The target is a YceD family protein from Streptococcus.

Target sequence: MKLNIQEIRKQSEGLNFEQTLDLVDDLRARNQEILDVKDILAVGKVQYEDRMYFLDYQLSYTIVLASSRSMEPVELVESYPVTEVFMEGATNHLNQEIVDDDLVLPIENGALDLAESVSDNILL

Starting minibinder sequence: SAIRAAIRARKRRDFAARLRQILEHNGLPVRDYIDDDGEITEDALARLFERFGDSPRYLAFLERLRKLFFGPPPQ

The predicted pose of the binder on its target:
């Protein structure tokens, strides 16, 4: 799922979303301890302000992990807030302090990738 | 940078919420590590690394938490 920056700019109060996602195949490919990730839900909004795009959402899911210390899988219910900030041209090396702190991310192809943000946070 | 400080504060709030969840999942007393305002001491962070540093999943989270609250590690 991608959020178009031109549409974000048109909405002075931002774009709200409530998105279910199916990411289990990609997540398992990236982490072999993941057996399942169910009920992935992202509820929040994206706003444009001061040349930046603020992505704010509550992320919830149920994750099933293989355990090397137990014969039974571990099931965890997760729910936490996520804030990500994007800027066009954020890969400019003149702003290395921002890049080094991972505070602001670049925009690719005129859109914010919500599925990528969710996947990265589940794997963290 | 007032904007950078505001972004960092929002991200600190998010990571604090996630840390509280990790502590609860592991049966640990939350307020021994993070106060009600979401502040973490260097001592608390060191104890988190001692307890969770052998877990690759939590280690990555803790390294980002440390960077967010205390800046990059010394060279």

All structures and binding outcomes here are computational predictions, and none has been measured.

The first variant makes the binder edits Lys11Asn and Arg57Ser, and is far inferior by the score to the starting design, which remains the reference. In that design, Lys11 in helix 1 rests against target Leu103, and Arg57 in helix 3 forms a salt bridge with target Glu78. The variant cannot be placed reliably on the target, so there are no new contacts to show which edit matters.

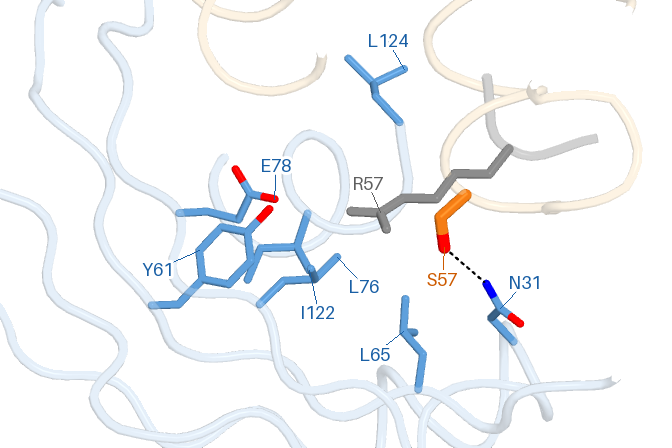
Binder edit Arg57Ser, with the old side chain in gray, the new one in orange, and target residues including Leu65 and Glu78 in blue. Throughout, dashed lines are the polar contacts of just the one model drawn; the text counts only contacts that most of the models share.

Lys11Arg with Arg57Trp is predicted to weaken binding greatly, and neither edit is kept. Arg11 still touches target Leu103 and hydrogen-bonds to the target backbone at Asp102 and Leu103. Trp57 trades the salt bridge for packing against target Ile34, Ile63, Leu65 and Ile122, while binder Arg18 loses its packing against target Leu124. The new contacts look reasonable and do not explain so large a setback.

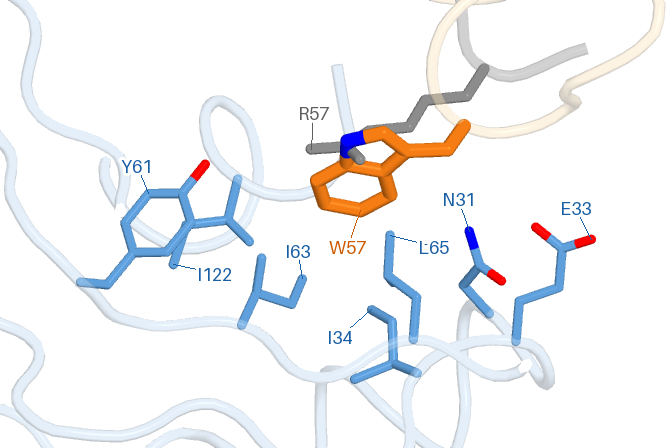
Binder edit Arg57Trp, shown with target Ile34, Ile63, Leu65 and Ile122.

Ala6Met and Asp14Ala together are expected to help, and this variant becomes the reference. Ala6 has no lasting contact, whereas the longer Met6 reaches target Phe54. Ala14 gives up the aspartate's hydrogen bonds to target Thr83 but stays against target Pro81. The gain may come from covering an aromatic ring with a flexible nonpolar side chain, from removing a charge that is costly to bury, or from both.

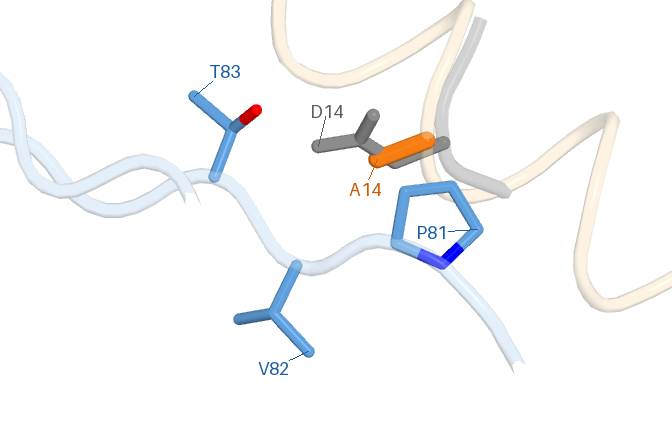
Binder edit Asp14Ala beside target Pro81, Val82 and Thr83.

The variant carrying Ile7Tyr and Arg8Lys is expected to be a much weaker binder and is set aside. In the reference, Ile7 sits against target Met52, Val85 and Leu103, while Arg8 pairs with target Asp101 and leans on Leu103. No dependable binding arrangement emerges for the variant. Tyrosine may be too large for this hydrophobic patch, or lysine may be a poor substitute for arginine's broad charged group.

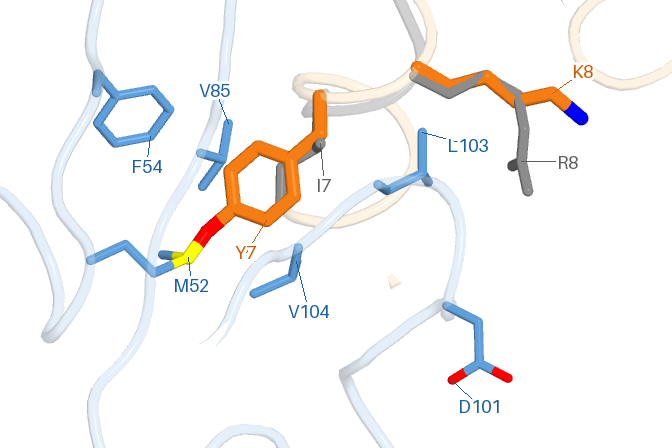
Binder edits Ile7Tyr and Arg8Lys, with target Met52, Val85, Asp101 and Leu103.

With Ile7Met and Arg8Leu at the same positions, the design is predicted to bind far more weakly, so the reference stands. Its placement on the target is again uncertain. Leucine cannot form the salt bridge to target Asp101, and methionine lacks isoleucine's compact, branched shape. Either could be responsible, but hydrophobicity alone seems insufficient for this part of helix 1.

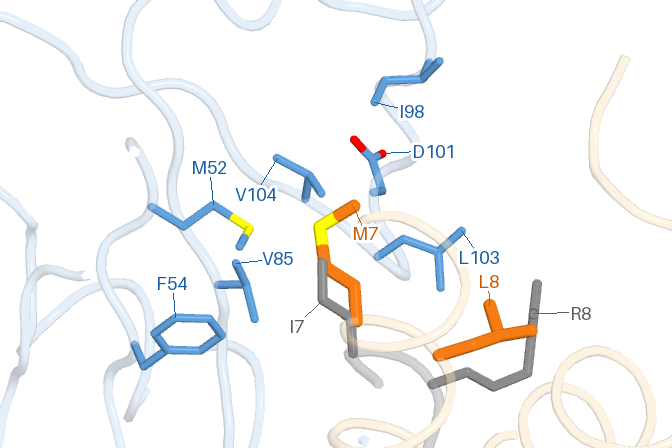
Binder edits Ile7Met and Arg8Leu near target Met52, Val85, Asp101 and Leu103.

Gln21Asn and His25Gln, farther along helix 1, are predicted to strengthen binding, and both enter the reference. Asn21 keeps the hydrogen bond to target Glu78 but loses the glutamine's packing there and its bond to the backbone of target Ser79. Gln25 bonds to the backbone of target Val77, just as histidine does. Binder Ala14 also loses contact with target Pro81, so the contacts offer no clear reason for the improvement.

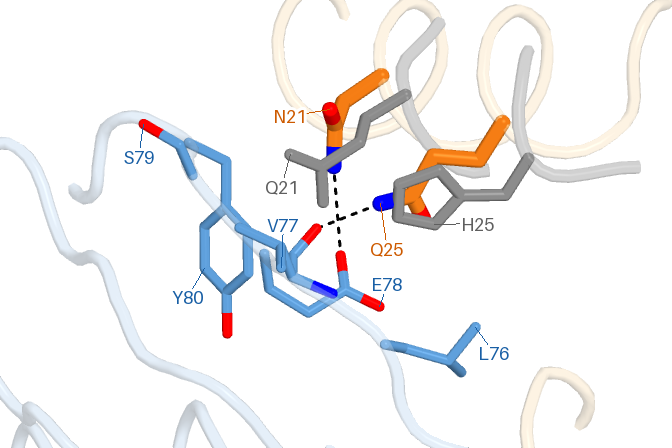
Binder edits Gln21Asn and His25Gln alongside target Val77, Glu78 and Ser79.

Ile7Thr with Phe61Leu is about level with the reference by the score and is not carried forward. Thr7 keeps target Val85 and Leu103 as partners and exchanges Met52 for Val104, while Leu61 touches target Leu124 as the phenylalanine does. Among other shifts, binder Lys11 gains a salt bridge to target Glu84 and binder Lys67 loses its bridge to target Asp102. Threonine branches close to the backbone like isoleucine, which may be why it appears tolerated.

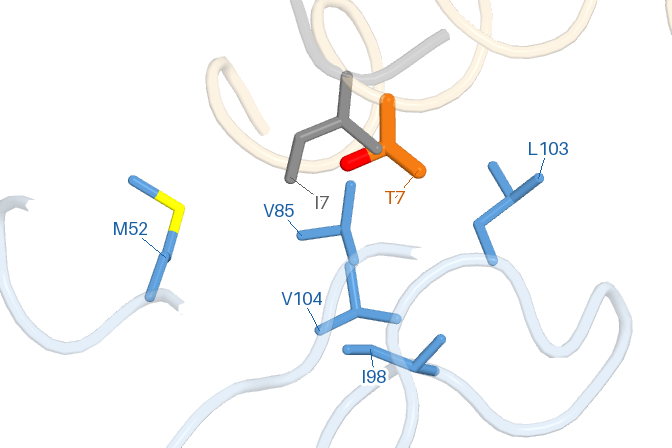
Binder edit Ile7Thr among target Met52, Val85, Leu103 and Val104.

Arg10Lys and Asn21Ser leave predicted binding essentially unchanged, and the reference is retained. Lys10 preserves the arginine's salt bridge to target Asp56 and its packing against target Phe54, and also touches target Thr83. Ser21 loses the hydrogen bond to target Glu78 and only grazes that strand. Unless the edits offset each other, either positive side chain serves at position 10 and the bond from position 21 is dispensable.

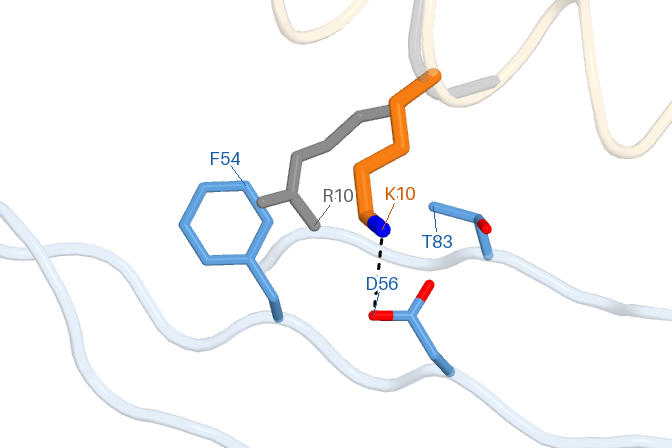
Binder edit Arg10Lys with target Phe54, Asp56 and Thr83.

Combining Ile3Glu with Arg10His is expected to hurt, so both are dropped. Glu3 still lies against target Met52, but puts a charge where isoleucine offers a nonpolar surface. His10 touches target Phe54 and Thr83 and makes a hydrogen bond to target Asp56 in place of the salt bridge. A poorer chemical match at either position could account for the result.

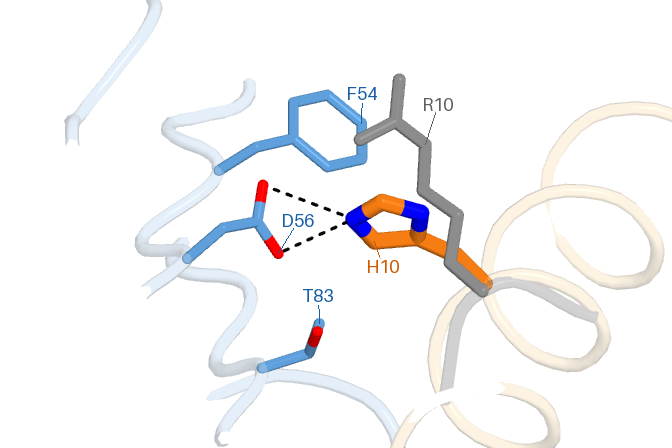
Binder edit Arg10His next to target Phe54, Asp56 and Thr83.

The variant with Arg18His and Lys67Glu is inferior by the score and is not adopted. Arg18 lies against target Tyr80 and Leu124 and hydrogen-bonds to the target backbone at Asn121 and Leu124; His18 keeps only the Tyr80 contact. In helix 3, Glu67 loses the lysine's salt bridge to target Asp102 and finds no stable partner. Both the shorter reach and the reversed charge near an acidic loop are plausible costs.

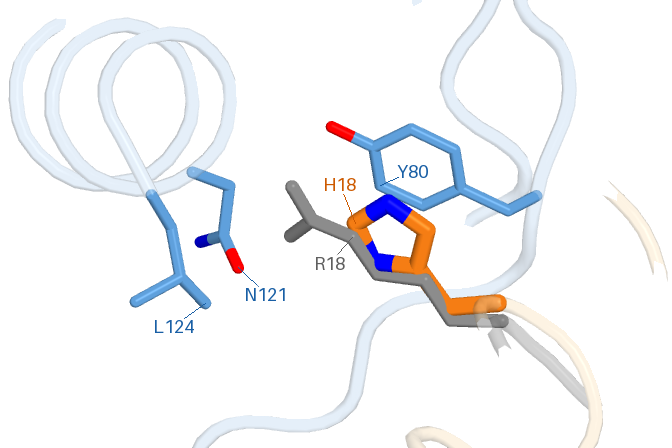
Binder edit Arg18His with target Tyr80, Asn121 and Leu124.

Ile3Phe plus Lys11Arg is predicted to weaken binding, leaving the reference in place. Phe3 meets target Met52 as isoleucine does, gaining no partner for its extra bulk. Lys11 in this reference bonds to the target backbone at Asp102 and Leu103 and rests on Leu103, whereas Arg11 retains only the Asp102 bond. Both variants containing Arg11 fare poorly, which casts suspicion on it, although each includes another edit.

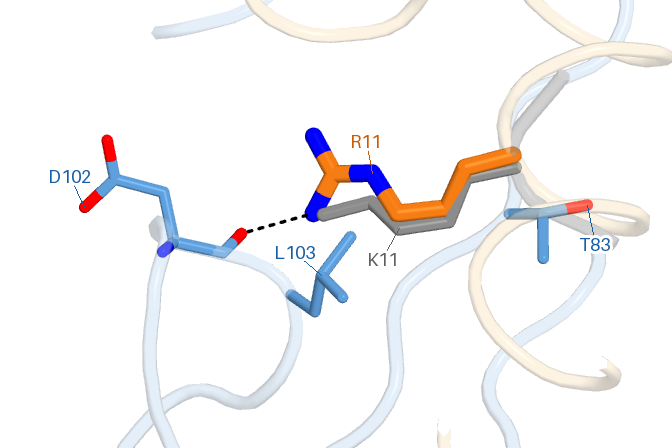
Binder edit Lys11Arg near target Thr83, Asp102 and Leu103.

Asn21Trp with Phe61Leu is expected to give a weaker binder, and the pair is discarded. Trp21 keeps a hydrogen bond to target Glu78 and spreads over target Val77, Glu78 and Ser79. Leu61, however, only brushes target Leu124, against which Phe61 packs. Since Phe61Leu also occurs in a neutral variant, the bulky tryptophan may be the more likely cause, despite its added contacts.

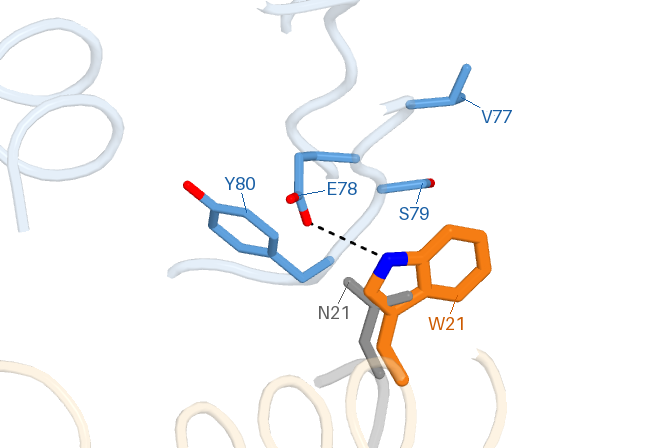
Binder edit Asn21Trp beside target Val77, Glu78, Ser79 and Tyr80.

With Arg57Tyr and Gln75Asn, the design is predicted to bind more tightly and becomes the reference. Arg57 touches target Leu65 and pairs with target Glu78. Tyr57 gives up that salt bridge, nestles against target Ile63 and Leu65, hydrogen-bonds to target Tyr61, and uses its backbone to bond to target Glu33. Nearby, binder Asp54 gains a salt bridge to target Arg69. Position 75 has no steady contact before or after, so the tyrosine probably drives the gain, although it is not tested alone. A ring with a polar tip may suit this mixed surface better than the larger tryptophan does.

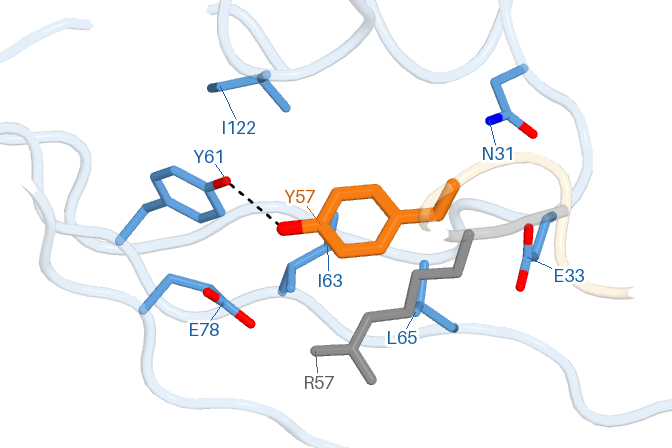
Binder edit Arg57Tyr with target Glu33, Tyr61, Ile63, Leu65 and Glu78.

Asp54Glu and Ala60Asn produce a variant that is inferior by the score, and neither is retained. Glu54 carries the same charge as aspartate but loses the salt bridge to target Arg69, suggesting that length matters in this binder loop. Asn60 still contacts target Leu124, but places a polar amide against a hydrophobic side chain that alanine may match better.

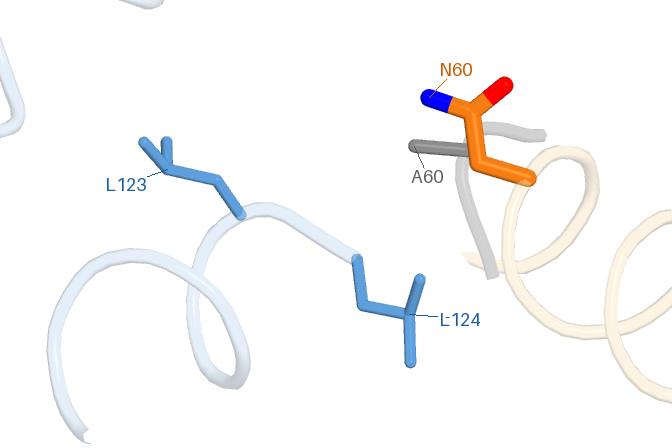
Binder edit Ala60Asn beside target Leu123 and Leu124.

Arg18Leu with Lys67Arg is expected to hurt severely, and the reference holds. Leu18 stays against target Tyr80 but loses the arginine's hydrogen bonds to that residue and to the backbone of target Asn121, along with its packing against target Leu124. Arg67 preserves the salt bridge to target Asp102. The contacts therefore point to position 18, where leucine has neither arginine's reach nor its side-chain hydrogen-bond donors.

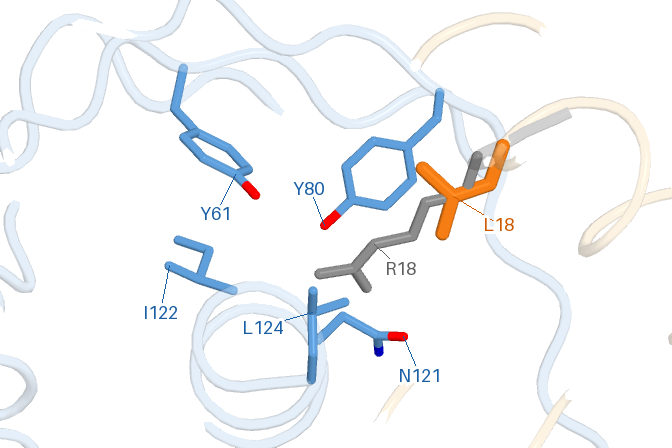
Binder edit Arg18Leu among target Tyr80, Asn121 and Leu124.

Pairing Arg18Leu with Tyr57Phe is predicted to weaken binding sharply, and these edits are also left behind. The modelled complex is too uncertain for its contacts to be read. Phenylalanine lacks the hydroxyl that presumably links Tyr57 to target Tyr61, but Arg18Leu already appears in another large loss, so the value of that hydroxyl remains unresolved.

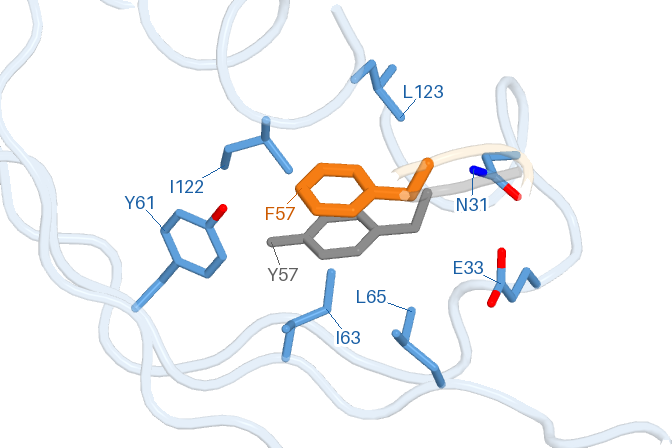
Binder edit Tyr57Phe, overlaid on the reference pose, with target Glu33, Tyr61, Ile63 and Leu65.

The best design overall is the reference established by Arg57Tyr and Gln75Asn, which also carries Ala6Met, Asp14Ala, Gln21Asn and His25Gln. It is far superior to the starting design by the score, and its interface is predicted with confidence.

Final sequence: SAIRAMIRARKRRAFAARLRNILEQNGLPVRDYIDDDGEITEDALARLFERFGDSPYYLAFLERLRKLFFGPPPN

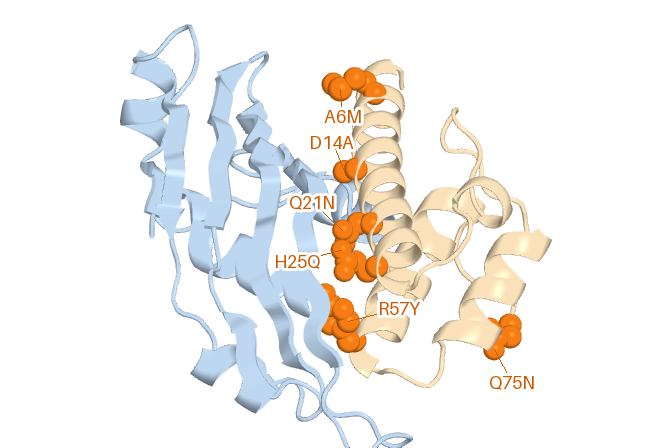
The whole final complex, with the target in pale blue, the binder in pale orange, and side chains that differ from the start as orange spheres.

The predictions favor a binder whose first helix lays modestly sized nonpolar side chains along the target: Ile3 on target Met52, Met6 on Phe54, and a compact, branched residue at position 7 on Val85 and Leu103, with alanine at 14. Long positive side chains surround them, with Arg4 and Arg8 facing target Asp101, arginine or lysine at 10 facing target Asp56, and Lys11 resting on target Leu103. Binder Arg18 appears especially worth keeping, since it links target Tyr80, Asn121 and Leu124 and every variant replacing it fares worse. Binder Asn21 and Gln25 supply amides for target Glu78 and the Val77 backbone.

Around helix 3, the predictions favor Asp54 opposite target Arg69, Tyr57 against target Tyr61, Ile63 and Leu65, nonpolar Ala60 and Phe61 on target Leu124, and a positive charge at 67 for target Asp102. They disfavor variants with glutamate at binder positions 3, 54 or 67, phenylalanine at 3, histidine at 10, tryptophan at 21 or 57, a replacement for Lys11, or joint replacement of Ile7 and Arg8. Because the edits all come in pairs, each single-position preference is an inference, but matching the target's local shape and charge appears to count for more than adding bulk.